A tyrosine on a helix of YbeD, a UPF0250 protein from Escherichia coli, offered an antibody both a broad ring to lean on and a hydroxyl for hydrogen bonding. The rest of the site on this target spanned helices, strands and a polar loop.

Target sequence: MKTKLNELLEFPTPFTYKVMGQALPELVDQVVEVVQRHAPGDYTPTVKPSSKGNYHSVSITINATHIEQVETLYEELGKIDIVRMVL

Starting antibody Fv: VH: QVQLVESGGGVVQPGRSLRLSCAASGFTFSSYAMHWVRQAPGKGLEWVAVILIFGSLKYSVDSVKGRFTISRDNSKNTLFLQMNSLRAEDTAVYYCAKDSRLLSASTGMDVWGQGTTVTVSS VL: QSVLTQPPSVSAAPGQKVTISCSGSSSNVDILSASWYQQLPGTAPKLLIYDDNKRPSGIPDRFSGSKSGTSTTLGITGLQTGDEADYYCGTVVVELATHVFGGGTKLTVL

Predicted complex (target, then binder):
Amino acid sequence: MKTKLNELLEFPTPFTYKVMGQALPELVDQVVEVVQRHAPGDYTPTVKPSSKGNYHSVSITINATHIEQVETLYEELGKIDIVRMVL
Amino acid sequence: QVQLVESGGGVVQPGRSLRLSCAASGFTFSSYAMHWVRQAPGKGLEWVAVILIFGSLKYSVDSVKGRFTISRDNSKNTLFLQMNSLRAEDTAVYYCAKDSRLLSASTGMDVWGQGTTVTVSS
Amino acid sequence: QSVLTQPPSVSAAPGQKVTISCSGSSSNVDILSASWYQQLPGTAPKLLIYDDNKRPSGIPDRFSGSKSGTSTTLGITGLQTGDEADYYCGTVVVELATHVFGGGTKLTVL
Repeated sequence: MKTKLNELLEFPTPFTYKVMGQALPELVDQVVEVVQRHAPGDYTPTVKPSSKGNYHSVSITINATHIEQVETLYEELGKIDIVRMVL
Repeated sequence: QVQLVESGGGVVQPGRSLRLSCAASGFTFSSYAMHWVRQAPGKGLEWVAVILIFGSLKYSVDSVKGRFTISRDNSKNTLFLQMNSLRAEDTAVYYCAKDSRLLSASTGMDVWGQGTTVTVSS
Repeated sequence: QSVLTQPPSVSAAPGQKVTISCSGSSSNVDILSASWYQQLPGTAPKLLIYDDNKRPSGIPDRFSGSKSGTSTTLGITGLQTGDEADYYCGTVVVELATHVFGGGTKLTVL
């Protein structure tokens, strides 16, 4: 039986996470470390600081190979202590 | 026909609880983040909460943290908002809304329900 | 008060053009992806613009969006009396790590 998710998505596909966390030096490295564990590759994440400097937004794009990879990365990125939100 | 239908609103006293439901049809509910947005009488839109597709990641506005819980049952195509310790300032029309982007919650809400009214008064 | 500032009201005659601005107010904001909504009296909001400048199917091209830095703008050309509504911007505000709507703008078509 085909799942409806498999009918909606054609893997591999680019998928971008937007990770908002506290503006600390380790934020980018912690995001990349989590992504590397589940989607090994070369990453050049984009960082956009808030003007007051309390939070950074880290954008990182993977070449997602299956839906479970996408789910796992949402969960693992959300476990980073200094991450407030993963979109 | 993508459709969202809210229910569970009503008139309650401060300190009481309500549970809102949003029944979804016409799209693959489990593939989209879902939002609750409220609008007090005569006021603007206020985002309340979002839940991502797997249900484990959810976020809410600070004014409702600890009191409101967003949840979803993907097997029943239903979004929920559990509202505890209700206050007068929670009086509003509550809308459920579908995120426009597959899998992520990046800010566009392309389908809205008609809303359910919550009135908190003594 | 919203951290996103919109003018409380704008007005113009039928056939004319208006723009509605949305920008950070007292705090610096980083707008990741902006959206715009129309709310006709007594109805639920309707998405006009997403991802800064994209229109969903069924939205005429006289509605446009743009983004510059911490500011986003809705443009409406060829105004019709049916465009009289409240308009809201929405985005994720990085400083707060949360979703925010602007305070809303009432458009009057005179």

Every structure here, and every effect on binding, was predicted by computation rather than measured. Numbering runs sequentially along each chain; antibody residues are marked VH or VL, and unmarked residues belong to the target.

At the start, VH Leu52, VH Phe54 and VH Leu57 of CDR-H2 surrounded that tyrosine, Tyr74. CDR-H3 lay against Leu8, Leu9, Phe15 and Ile67, while VL covered Met20 and the region from Lys48 to Ser57.

The first design put asparagine in place of VH Leu57 and proline in place of VH Ala105, and it ranked higher than the start. The asparagine kept the contact with Tyr74. In CDR-H3, the proline settled against Leu87, which alanine had only grazed. Its ring may have added nonpolar surface while stiffening the loop, although neither swap was tested alone. Both entered the working design.

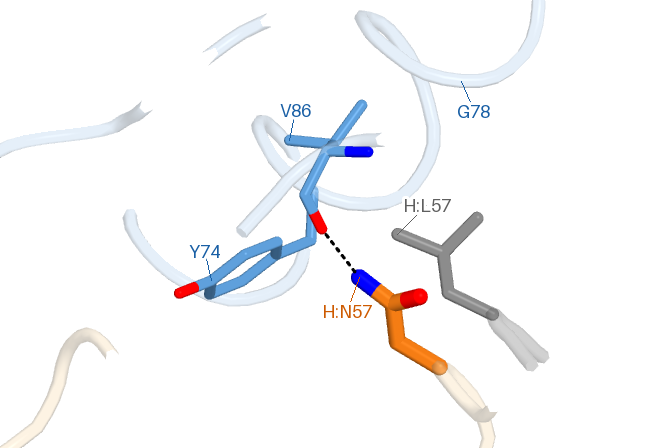
Asparagine (orange) in place of VH Leu57 (gray), with target residues Tyr74, Gly78 and Val86 in blue. Throughout, dashed lines are the polar contacts of just the one model drawn; some don't hold up in repeat predictions, and the text doesn't count them.

Glutamate in place of VH Ser104, threonine in place of VL Ile31 and aspartate in place of VL Glu95 left predicted affinity about the same. The three new residues formed hydrogen bonds to the Thr16 backbone, Lys48 and Ser50, respectively. Polar groups must shed water to pair up, which may explain why extra bonds brought no net gain. The swaps were dropped.

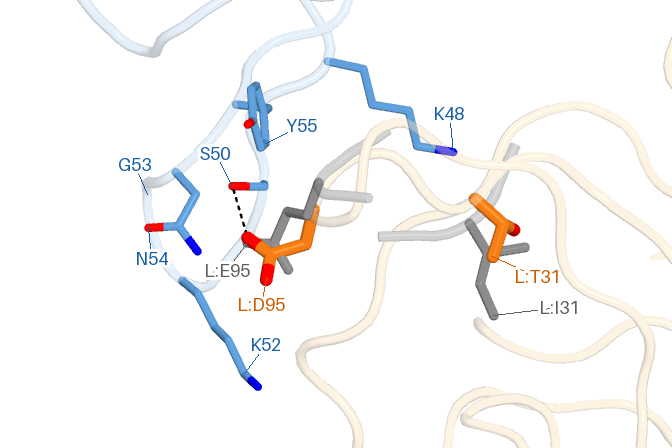
Aspartate in place of VL Glu95 and threonine in place of VL Ile31, near Lys48, Ser50 and Lys52, with the old binder laid onto the new pose.

Leucine in place of VH Ser31, threonine in place of VH Ser56 and glycine in place of VH Thr107 were together predicted to strengthen binding. None of the old residues had held a lasting contact. Now the CDR-H1 leucine met Leu9, pairing two nonpolar side chains, and the CDR-H2 threonine hydrogen-bonded to Glu75. The glycine stayed clear of the target. Either new contact could have helped, and all three swaps were kept.

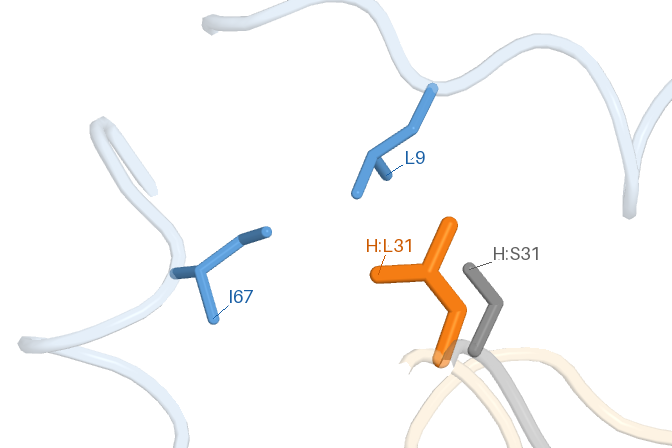
Leucine in place of VH Ser31, near Leu9 and Ile67, with the old binder laid onto the new pose.

A design with leucine in place of VH Phe54, valine in place of VH Pro105, tyrosine in place of VL Asn28 and alanine in place of VL Glu95 ranked lower. The leucine lost phenylalanine's reach to Ile67, and the valine kept Leu87 but lost proline's contact with Tyr74. The antibody shifted, giving up hydrogen bonds to Glu71, Tyr74 and Glu75. New VL contacts with Asn54 and Arg84 apparently did not compensate, and the working design stood.

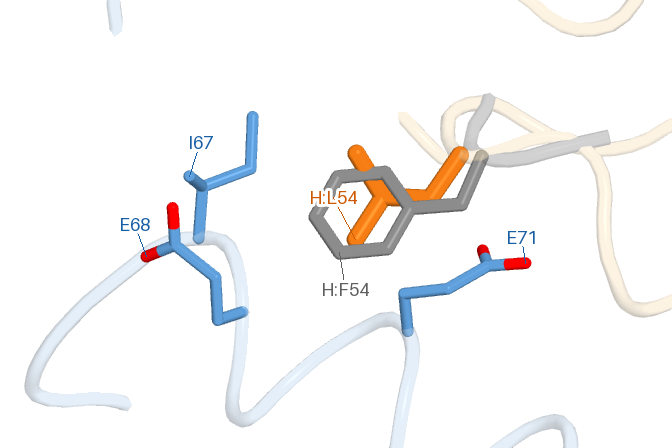
Leucine in place of VH Phe54, with Ile67, Glu68 and Glu71.

With asparagine in place of VH Leu52 as the only swap, predicted affinity increased. The leucine had rested on Tyr74, whereas the asparagine hardly reached it. Nearby, however, VH Phe54 left Glu68 and gained Val70 and Tyr74. The smaller residue may have made room for that ring to find a more hydrophobic seat, outweighing lost hydrogen bonds to Glu71 and Glu75. The asparagine was carried forward.

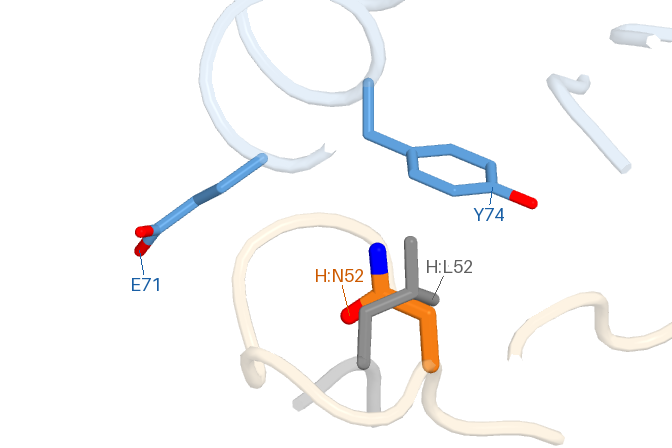
Asparagine in place of VH Leu52, with Glu71 and Tyr74.

Leucine in place of VH Phe54, alanine in place of VH Ser104 and aspartate in place of VL Glu95 ranked level with the working design. Of phenylalanine's partners, leucine retained only Glu71, while alanine, like serine, merely brushed the target. The aspartate hydrogen-bonded to Ser50 and the backbones of Lys52 and Asn54. Gains on the loop may have offset losses on the helix. Nothing was retained.

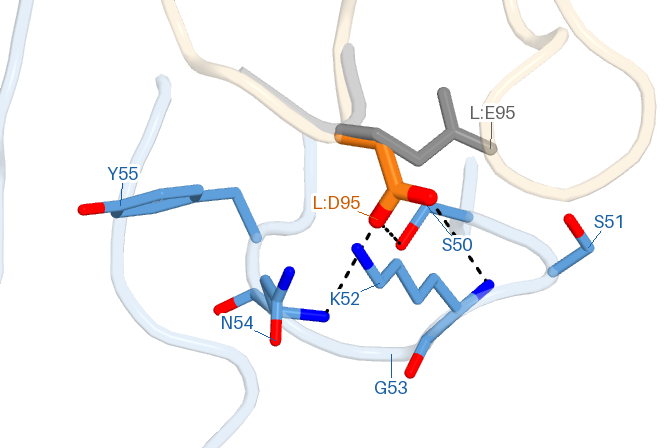
Aspartate in place of VL Glu95, with the target segment from Ser50 to Tyr55.

Glycine in place of VH Phe54, serine in place of VH Leu103 and valine in place of VH Pro105 were predicted to impair binding. The phenylalanine and leucine had between them covered Leu9, Phe15, Ile67, Val70 and Tyr74. The antibody now adopted a different pose, with CDR-H3 at Lys18 and Met20. Removing two large hydrophobic side chains probably cost it its anchorage, and the design was set aside.

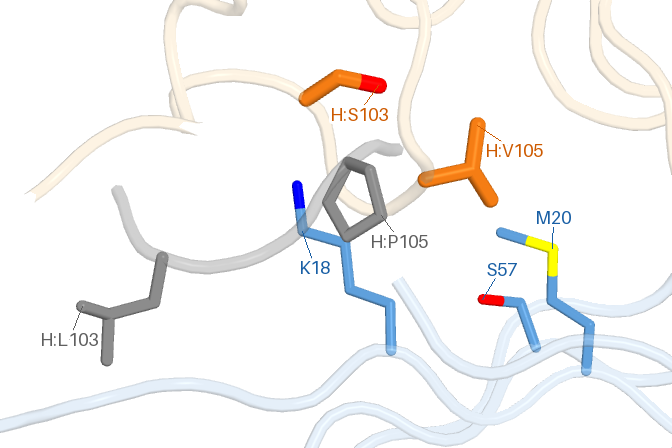
Valine in place of VH Pro105 and serine in place of VH Leu103, near Lys18, Met20 and Ser57, with the old binder laid onto the new pose.

With threonine in place of VL Ile31 and arginine in place of VL Leu96, predicted affinity decreased. The threonine exchanged a faint contact with Lys48 for hydrogen bonds to Ser51, but the arginine found no steady partner where leucine had skimmed Tyr55. The pose shifted and VH Asn57 came away from Tyr74, possibly the greater cost. Neither swap was kept.

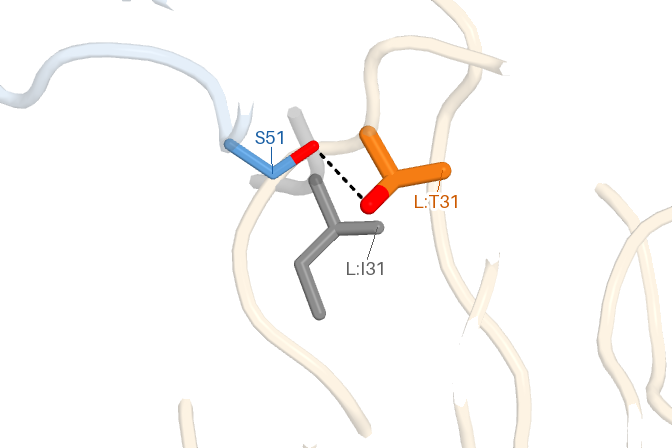
Threonine in place of VL Ile31, near Ser51, with the old binder laid onto the new pose.

Serine in place of VH Thr56, paired with threonine in place of VL Ile31, ranked far lower and was discarded. Lacking a methyl group, the serine only grazed Glu75, on which its predecessor had rested. Again the Ser51 bonds appeared, the pose shifted and VH Asn57 lost Tyr74. VH Arg101 also approached the similarly charged Lys18. These changes may have added up, though they did not clearly explain so large a fall.

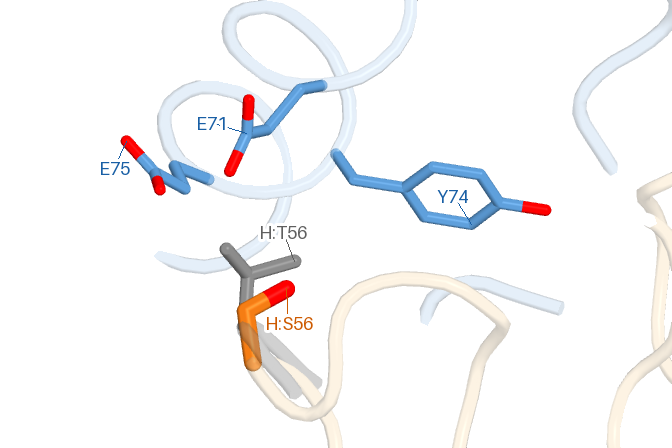
Serine in place of VH Thr56, with Glu71, Tyr74 and Glu75.

Four CDR-H3 swaps came together: arginine in place of VH Ser100, serine in place of VH Arg101, tyrosine in place of VH Leu102 and glutamate in place of VH Gly108. They were predicted to improve binding slightly. The tyrosine touched Leu9 less than leucine had, and the other three positions had no steady contact before or after. Any benefit was probably indirect, since a shift in pose brought VH Ile53 and VH Phe54 onto Leu5. All four joined the working design.

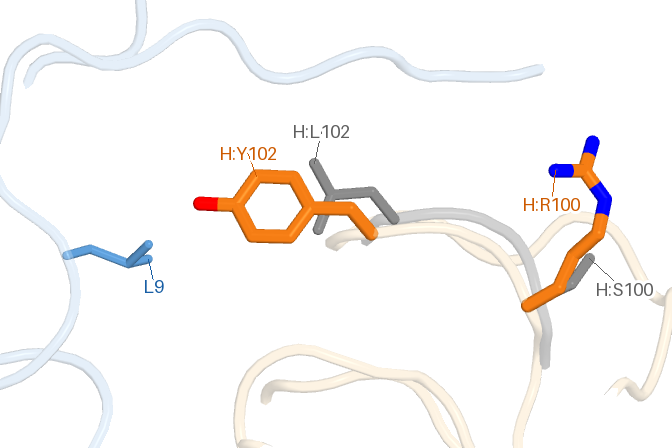
Tyrosine in place of VH Leu102 and arginine in place of VH Ser100, shown with Leu9 and with the old binder laid onto the new pose.

Methionine in place of VH Phe54, on its own, ranked slightly higher. It gave up Phe15 but preserved the contacts with Leu5, Ile67, Val70, Glu71 and Tyr74. An aromatic ring was therefore dispensable here. A long, flexible hydrophobic chain may have fitted the patch more comfortably, while supplying reach that branched leucine had lacked in earlier designs. The methionine stayed.

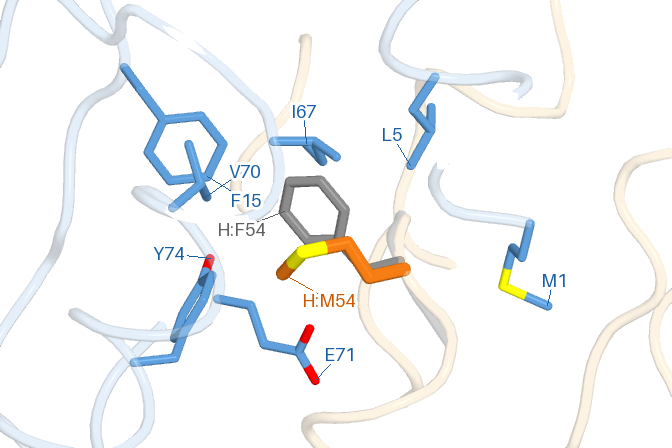
Methionine in place of VH Phe54, with Leu5, Phe15, Ile67, Val70, Glu71 and Tyr74.

Alanine in place of VL Glu95 made no appreciable difference to predicted binding. It removed a salt bridge from CDR-L3 to Arg84 and a hydrogen bond to Tyr55, yet still lay against Tyr55 and bonded to Arg84 through its own backbone. The carboxylate thus seemed to contribute little overall. The working design kept its glutamate.

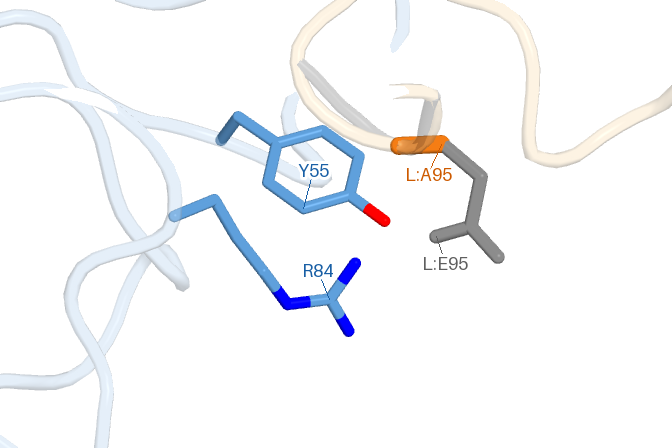
Alanine in place of VL Glu95, with Tyr55 and Arg84.

Tyrosine in place of VL Leu32 was predicted to weaken binding. It retained leucine's contacts with Met20, Ser50 and Ser57 and added others, including hydrogen bonds to the backbone from Tyr55 to Ser57. Elsewhere, though, CDR-L1 lost backbone bonds to Lys52 and Asn54, and VH Ser104 left Phe15. Accommodating the larger ring may have disturbed more than it added, so leucine remained.

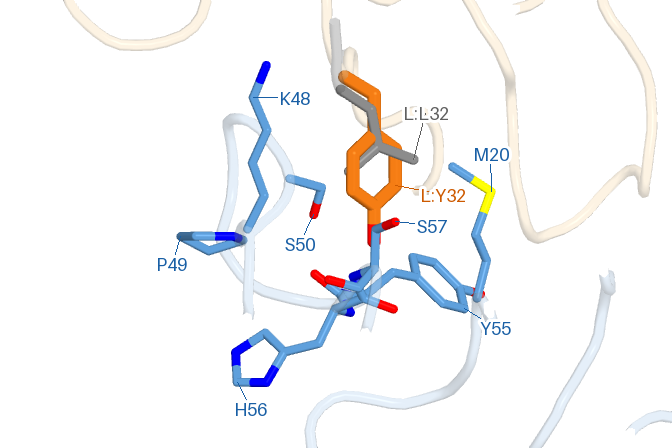
Tyrosine in place of VL Leu32, with Met20, Pro49, Ser50, Tyr55, His56 and Ser57.

Tyrosines in place of VL Ile31, VL Leu32, VL Asp51 and VL Glu95 gave a design that ranked lower. The first two enlarged their contacts around the target's loop, but the other two erased salt bridges to Lys48 and Arg84. The same CDR-L1 bonds to Lys52 and Asn54 disappeared again. Since VL Tyr32 had been unfavorable alone, it plausibly shared the blame. None was adopted.

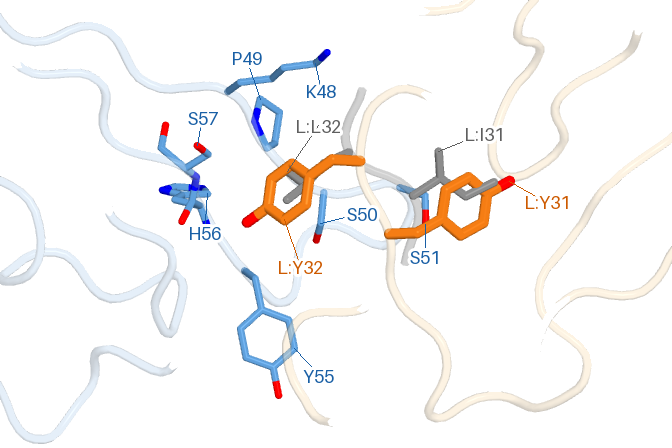
Tyrosines in place of VL Leu32 and VL Ile31, with Lys48 to Ser51 and Tyr55 to Ser57.

With valine in place of VH Pro105, arginine in place of VL Ile31 and aspartate in place of VL Glu95, predicted affinity decreased sharply. Valine still met Leu87, and arginine preserved the backbone bonds to Ser51. The shorter aspartate lost the bonds to Tyr55 and Arg84, including the backbone bond that alanine had kept. VH also lost contacts with Leu9, Phe15 and Leu87, suggesting a wider loosening that could not be assigned to one swap. All three were rejected.

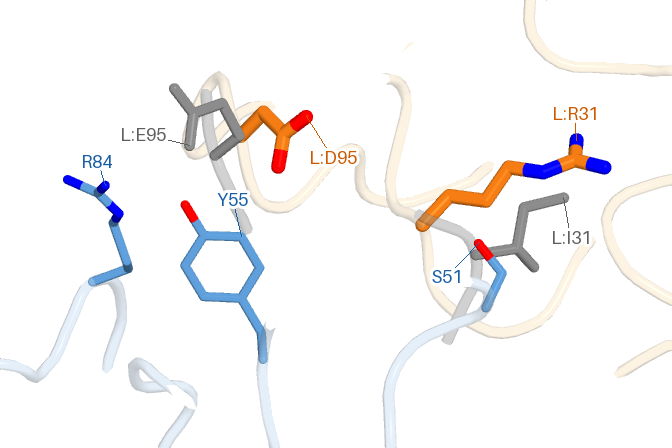
Arginine in place of VL Ile31 and aspartate in place of VL Glu95, with Ser51, Tyr55 and Arg84.

The best design overall was the one completed by methionine in place of VH Phe54. It ranked far higher than the start, its interface was predicted with confidence, and all its swaps lay in VH.

Final design: VH: QVQLVESGGGVVQPGRSLRLSCAASGFTFSLYAMHWVRQAPGKGLEWVAVINIMGTNKYSVDSVKGRFTISRDNSKNTLFLQMNSLRAEDTAVYYCAKDRSYLSPSGEMDVWGQGTTVTVSS VL: QSVLTQPPSVSAAPGQKVTISCSGSSSNVDILSASWYQQLPGTAPKLLIYDDNKRPSGIPDRFSGSKSGTSTTLGITGLQTGDEADYYCGTVVVELATHVFGGGTKLTVL

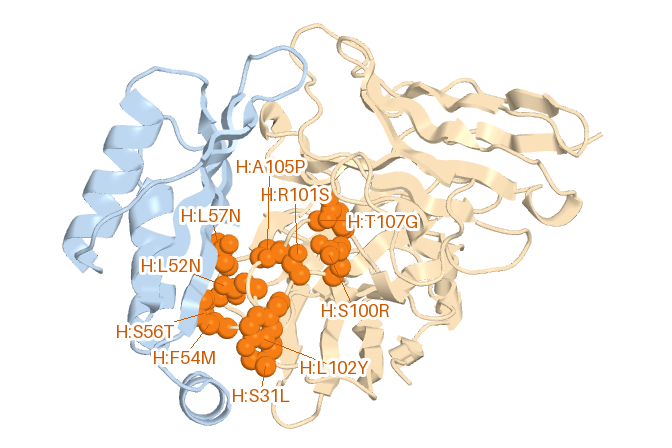
The whole final complex, with the target pale blue, the binder pale orange and side chains that differ from the start as orange spheres.

The predictions favored a binder that covered YbeD's hydrophobic patch with nonpolar side chains: a long one at VH 54 against Leu5, Ile67, Val70 and Tyr74, and leucines at VH 31 and VH 103 around Leu9. Beside these, they preferred asparagine to leucine at VH 52, with VH Thr56 and VH Asn57 lying along the helix. Proline at VH 105 suited Leu87; every design with valine there ranked lower, although always alongside other swaps.

On the VL side, the favored design had modest aliphatic residues at VL 32, VL 92 and VL 94 over Met20, aspartates facing Lys48, and CDR-L1 hydrogen bonds to the target's loop, while the charge at VL 95 appeared optional. The predictions argued against tyrosine at VL 32, against stripping the hydrophobic side chains from VH, and against gaining hydrogen bonds at the loop when VH lost part of its hold on Tyr74 in exchange.